Client: The site on this target, a DUF7793 domain-containing protein from Adhaeribacter, mixes exposed hydrophobic side chains with charged and amide groups. How can a binder cover the first without burying the others unpaired?

The target sequence is: MAVIYFQNNYLTLYHHAAESLGHPVWTGFASGDEHRNSVLECVKLIQEEKPQLWLTDNRKMKAVRKADQDWFTQEIIPIMAASYLRKFAVLISEDIFNQMAVENIYQQTTKINNFEMKFFDNEALALAWLKQAAI

The starting design, a 69-residue minibinder, is: NPLTKEEAKIKYKILLEGLVKLFKKMEKLGEEHKKDPEDKKVIRALESSNVSLDSALGFAEMYWKIINQ

This is the structural model for those sequences.
């Protein structure tokens, strides 16, 4: 059963303990502290509960300010790369500018991630992929 | 940079198509803003659209450089 680990106006963060799954659902536009504090709650879940699987639902997420993208790449990606995460699924945003931001972060960080990362436009396919063994 | 010239061309085309839609959205938001200048939802949507435009300009420059190197 999923439990709401954290919620604000921009993020509902579920934890599925039985599946070792962190599951943020993003909505709308946030920037600066609004965005960064929400991301830090995801980091808190990663560090405390040590999930192996991640499903970020960006479908309703709007564009992310460039400075916040850079912050994520510089400050957050190294934490995630050192975590227990093994598979990271992205549900692609309806917002093309969010899509491009996330793809750019992936392209810039693919060499340092210790988890597989994959993009989906279908939630059932993302969940099926997450259930397959890593490697 | 891991993008090939061919990939950058595809992304550049998608970006331009997205910009057309963004400008149409911003025009509509501008009209709504004139009708009700204090509507916080419209103000927030304009702010989000400006972030989108700024991002799009950065990606356009990046893809253009890859295409033309």
């Amino acid at each position: 059963m999923a439990v709401i680990y954290f919620q604000n106006n921009y993020l509902t963060l579920y934890h599925h303990a039985a599946e070792s799954l962190g599951h943020p659902v993003w909505t709308g536009f946030a920037s600066g502290d609004e965005h960064r504090n929400s991301v830090l709650e995801c980091v808190k879940l990663i560090q405390e509960e040590k999930p192996q699987l991640w499903l970020t639902d960006n479908r309703k997420m709007k564009a992310v300010r460039k400075a916040d993208q850079d912050w994520f790449t510089q400050e957050i990606i190294p934490i995630m790369a050192a975590s227990y995460l093994r598979k990271f699924a992205v549900l692609i945003s309806e917002d093309i500018f969010n899509q491009m931001a996330v793809e750019n972060i992936y392209q810039q960080t693919t060499k340092i991630n210790n988890f597989e990362m994959k993009f989906f436009d279908n939630e059932a396919l993302a969940l099926a992929w997450l259930k397959q063994a890593a490697i | 940079n891991p993008l090939t010239k061919e990939e950058a061309k595809i992304k550049y085309k998608i970006l331009l198509e997205g910009l057309v839609k963004l400008f149409k959205k911003m025009e509509k938001l501008g009209e709504e803003h004139k009708k009700d200048p204090e509507d916080k939802k419209v103000i927030r949507a304009l702010e989000s659209s400006n972030v989108s435009l700024d991002s799009a300009l950065g990606f356009a420059e990046m893809y253009w450089k890859i295409i033309n190197q």

Consultant: It starts by laying two helices across the site. Helix 1 meets the target's I96, F97, M100 and E103, while helix 2 runs from the loops around target F29 and R65 to M100, A101 and N104. Every structure and outcome here is computed, with no measured affinity behind it. Each candidate is made from, and compared with, the best design so far, called the template.

Client: What does the binder mutation F59→L do?

Consultant: It scores above the starting design and becomes the template. On helix 2, leucine covers the same target residues as phenylalanine: M100, A101 and N104. Elsewhere, binder V51 reaches target V64, binder D54 hydrogen-bonds to the target's K66 backbone, and the binder's N1 backbone bonds to target Q107. The smaller side chain may let the binder settle more closely.

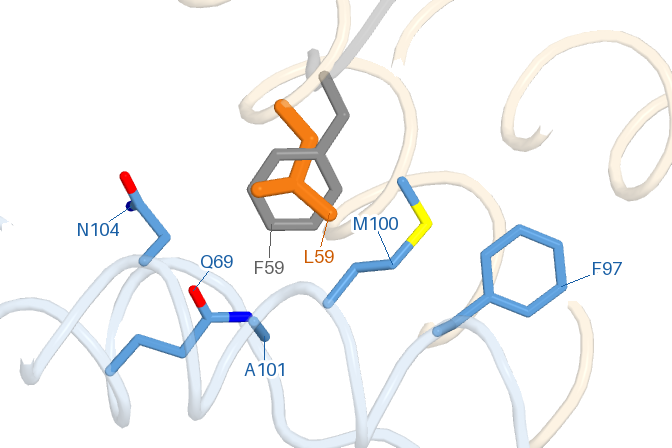
F59→L beside target Q69, F97, M100, A101 and N104, with the old side chain gray, the new one orange and target residues blue. In every panel, a dashed line is a polar contact in that particular model; the discussion ignores those that don't recur across predictions.

Client: What about R44→L?

Consultant: That is predicted to be harmful. Arginine, early in helix 2, lies against target F29 and hydrogen-bonds to its backbone and to target Y10. Leucine keeps no lasting contact, probably because it lacks both the reach and the hydrogen-bond donors.

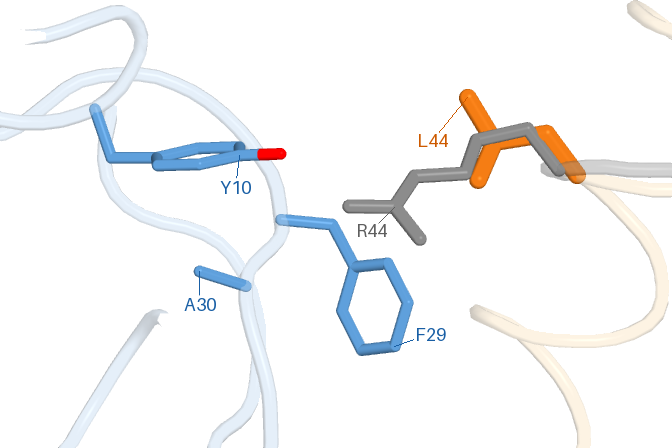
R44→L with target Y10, F29 and A30.

Client: And K11→H, on helix 1?

Consultant: By the model, this candidate is less likely to bind. Lysine forms a salt bridge with target E103, whereas the shorter, mostly neutral histidine rests on target M100. The lost charge pair may contribute, though one substitution cannot establish that.

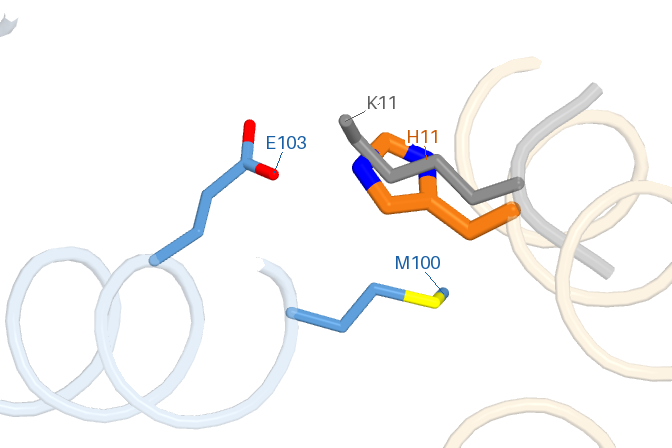
K11→H with target M100 and E103.

Client: How does L59→E fare?

Consultant: It scores below the template. Leucine's packing on target M100, A101 and N104 disappears, glutamate finds no stable partner, and the binder adopts a different pose. A carboxylate is costly to strip of water, which plausibly makes it a poor match for this largely nonpolar patch.

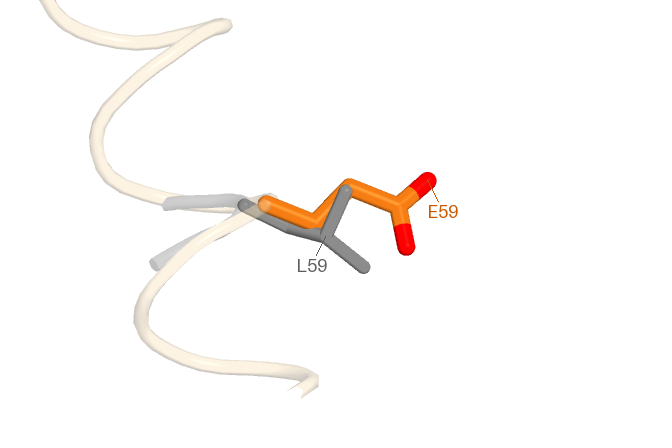
L59→E with the old binder laid onto the new pose and no target residue near enough to draw.

Client: What happens with G58→A?

Consultant: The mutation is predicted to be harmless but no help, so it is not kept. Glycine on helix 2 only grazes target K66, and alanine packs against it. Meanwhile binder D54 loses its bond to the K66 backbone and binder L59 leaves target A101, so gains and losses may cancel.

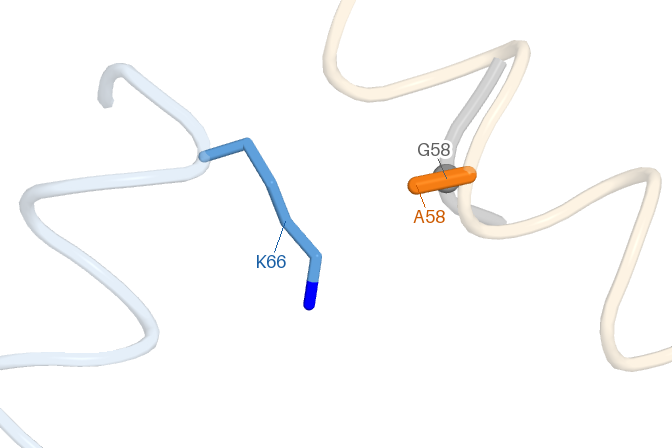
G58→A with target K66.

Client: And L15→V?

Consultant: It scores level with the template, which stays. Leucine on helix 1 touches target F97 and M100, while the shorter valine reaches only M100. Neighbors rearrange: binder S52 leaves F97, binder L59 moves from A101 and N104 toward F97, and binder K11 picks up M100. The hydrophobic face seems able to absorb a small change by repacking.

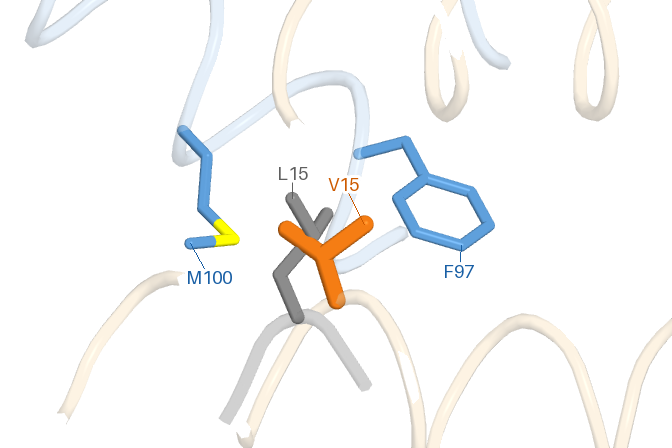
L15→V with target F97 and M100.

Client: What does Y12→F change?

Consultant: The candidate is about as likely to bind, by the model, and is set aside. Neither ring at this helix 1 position makes lasting contact with the target, so removing the hydroxyl has little to disturb.

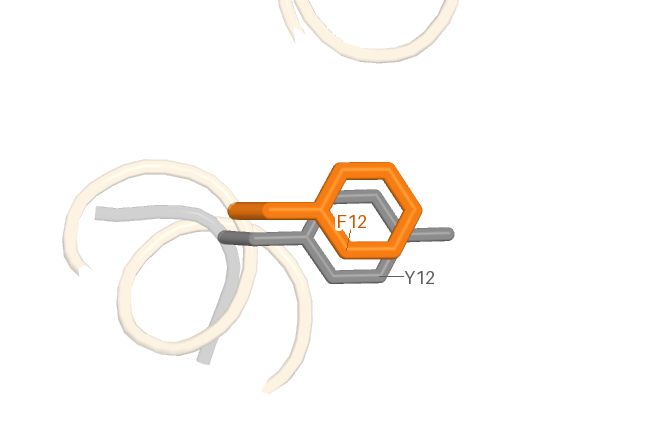
Y12→F, with no target residue close enough to show.

Client: What about G18→A?

Consultant: This is predicted to be helpful, and A18 joins L59 in the template. Glycine on helix 1 hardly reaches target F97, but alanine's methyl group packs against the ring. It probably fills a small gap, and alanine also favors a helix more than glycine does.

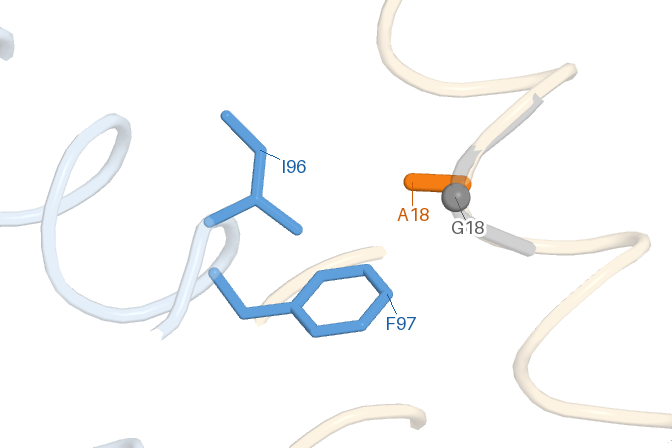
G18→A with target I96 and F97.

Client: How does M62→K compare?

Consultant: It scores about the same, so methionine stays. Both side chains lie against target N104 from late in helix 2, and lysine adds a hydrogen bond to it. Such a bond may gain little where water can serve the amide equally well.

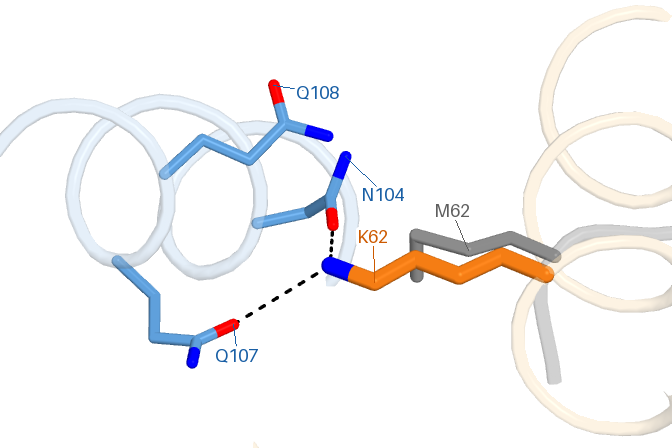
M62→K with target N104, Q107 and Q108.

Client: And E47→V?

Consultant: That one scores below the template. Glutamate on helix 2 only brushes target F29 in the template. Valine packs on the ring, but binder R44 stops doing so. The new contact may come at arginine's expense, and valine is also a poorer helix former.

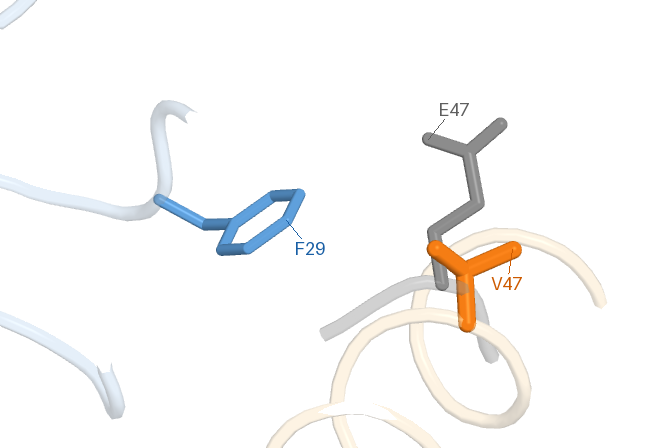
E47→V with target F29.

Client: What about E47→P at the same position?

Consultant: Proline is predicted to be harmful. It touches target F29 as lightly as glutamate does, yet binder R44 loses both its packing on F29 and its bond to that backbone. Both replacements disturb R44, suggesting that position 47 matters through the helix and its neighbor.

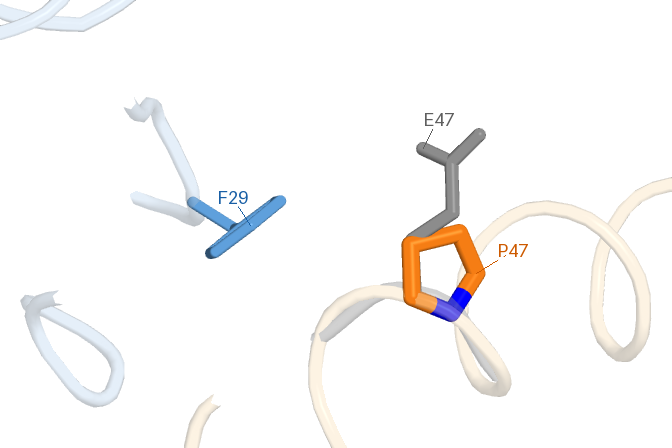
E47→P with target F29.

Client: What does S55→F do?

Consultant: By the model, it makes the design far less likely to bind. Serine, midway along helix 2, hydrogen-bonds to target Q69, and phenylalanine trades that for packing on target M100 and A101. The binder also loses the contacts from N1 to Q107, V51 to V64 and D54 to K66, and its K25 comes near the like charge of target K62. The ring probably wedges the surfaces out of alignment.

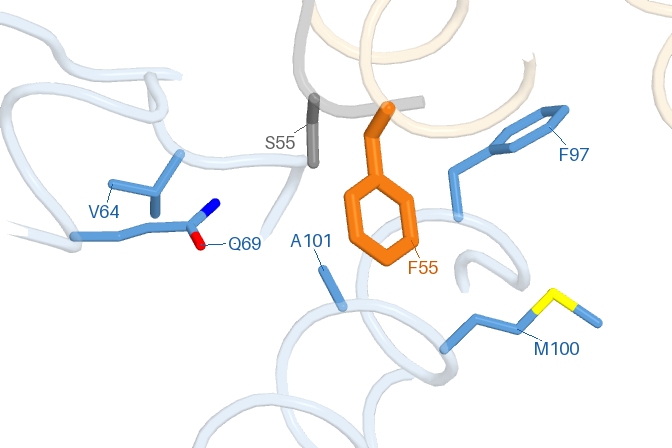
S55→F with target V64, Q69, F97, M100 and A101.

Client: And A56→P?

Consultant: It scores far below the template. Both residues pack on target F97, so the contacts do not explain the drop. Proline has no backbone amide hydrogen and likely distorts helix 2 where it crosses that ring.

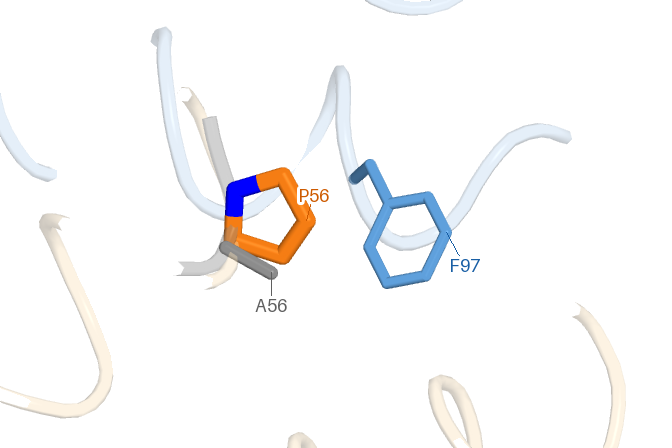
A56→P with target F97.

Client: How does D54→S fare?

Consultant: The mutation is predicted to be very harmful. Aspartate on helix 2 hydrogen-bonds to the target's K66 backbone, while serine holds no steady contact. Binder I14 also leaves target M100, although binder L19 gains F97. That bond is unlikely to be the whole explanation, since G58→A loses it without penalty. Aspartate's negative charge may also suit the region around target R65 and K66.

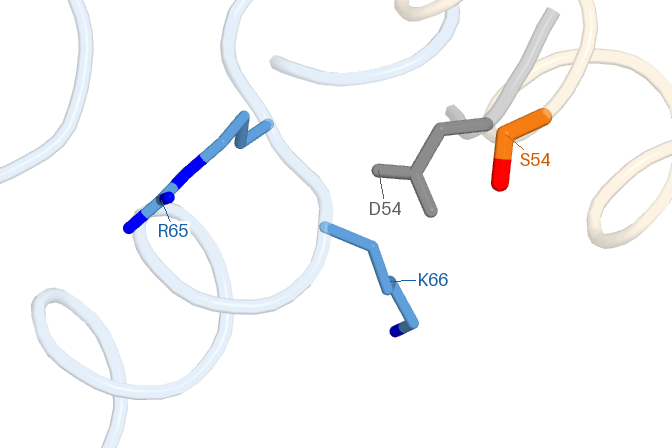
D54→S with target R65 and K66.

Client: What about G58→D?

Consultant: It scores on a par with the template and is not carried forward. Where glycine scarcely meets target K66, aspartate packs against it and forms a salt bridge. As with alanine here, binder D54 loses its bond to the K66 backbone, so one interaction appears to replace another.

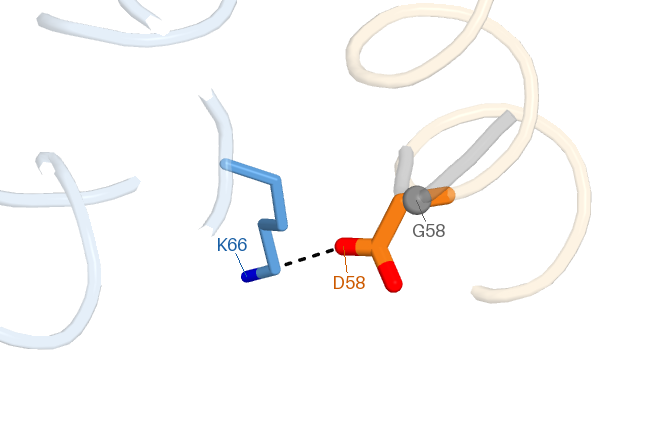
G58→D with target K66.

Client: And A56→M?

Consultant: This candidate is much less likely to bind, by the model. Methionine packs on target F97 as alanine does, but binder L15 loses its hold on that ring. The longer side chain probably crowds a space that alanine already fills.

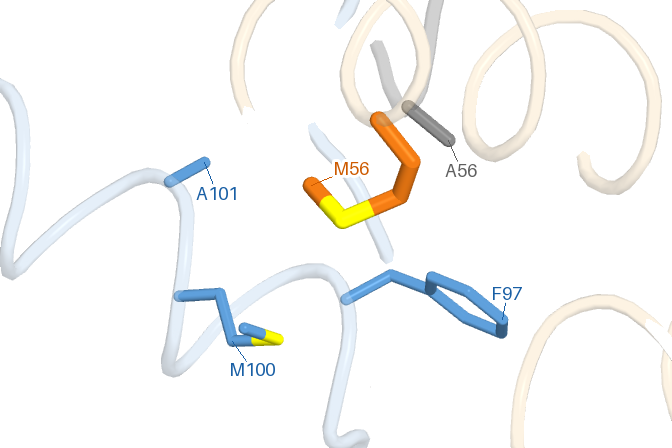
A56→M with target F97, M100 and A101.

Client: What happens with M62→V?

Consultant: It scores above the template, and V62 is carried forward with A18 and L59. Methionine lies against target N104, whereas valine only skims N104 and Q108, and binder L19 now reaches target F97. The local contacts do not explain the gain. A shorter side chain may allow better seating, which would fit the long lysine making no difference.

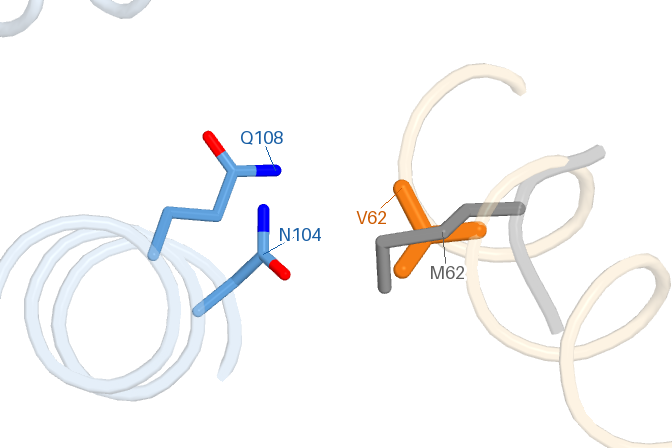
M62→V with target N104 and Q108.

Client: How does K11→N compare?

Consultant: It is predicted to be harmless, without benefit, so lysine remains. Asparagine gives up the salt bridge to target E103 and rests on target M100, just as histidine does. The bridge therefore seems dispensable in this template, and the contacts do not explain why histidine fares worse in the earlier one.

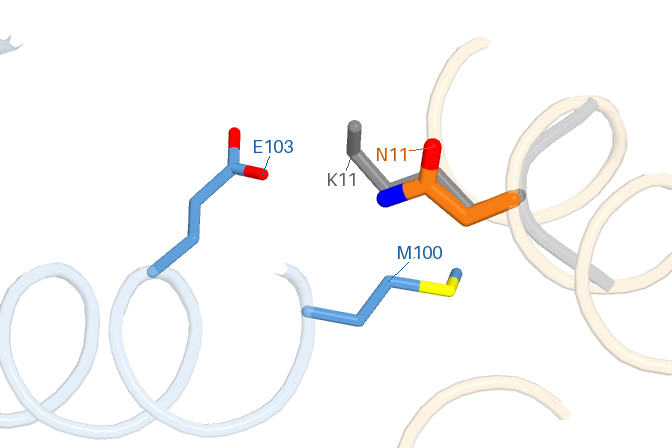
K11→N with target M100 and E103.

Client: And D54→S, now that the template carries V62?

Consultant: It scores below the template, though by less than before. The hydrogen bond to the target's K66 backbone gives way to a glancing touch, and binder L19 loses target F97. The predictions thus prefer aspartate in both backgrounds.

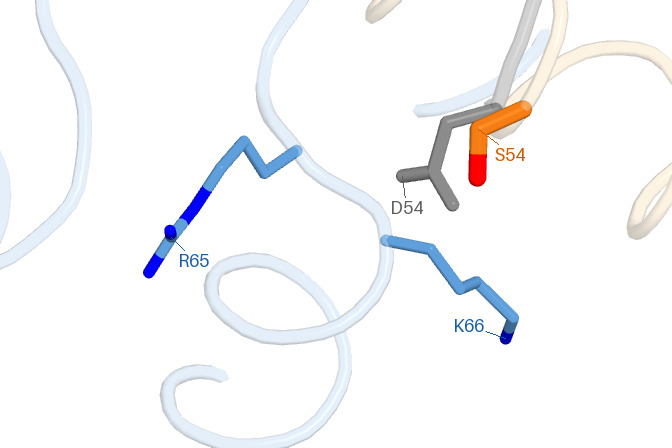
D54→S in the V62 template, with target R65 and K66.

Client: Which design comes out best overall?

Consultant: The one combining G18→A, F59→L and M62→V. It scores far above the start, and its interface is predicted with confidence.

Its sequence is: NPLTKEEAKIKYKILLEALVKLFKKMEKLGEEHKKDPEDKKVIRALESSNVSLDSALGLAEVYWKIINQ

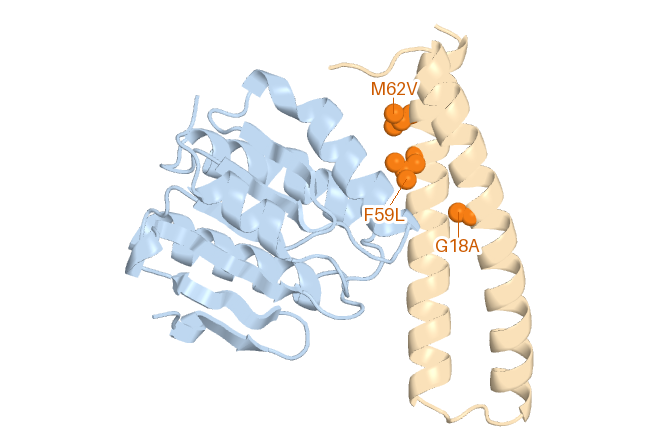
The final complex, with the target pale blue, the binder pale orange and the side chains that differ from the start as orange spheres.

Client: So what does this target want from a binder?

Consultant: The predictions favor a close-fitting hydrophobic face over target F97 and M100. Binder L15, A18, L19, L22, S52 and A56 surround F97, while I14, L15, L59 and Y63 cover M100. Size matters, with alanine preferred at 18 and 56, leucine at 59 and a compact valine at 62.

Beside that face, they favor particular polar partners. Binder R44 lies on target F29, bonds to its backbone and pairs with target E34, while V51 packs on F29 and the target loop from A63 to R65. Binder D54 bonds to the K66 backbone, S55 bonds to target Q69, and glutamate at 47 seems to help keep R44 in place. Positions 12 and 58 tolerate the changes tried, and 11 accepts lysine or asparagine.

The predictions argue against bulk at 55 or 56, proline in helix 2, negative charge at 59, histidine at 11, valine at 47, and trading R44 or D54 for smaller neutral residues. They give little reward for a new contact that displaces a neighbor's.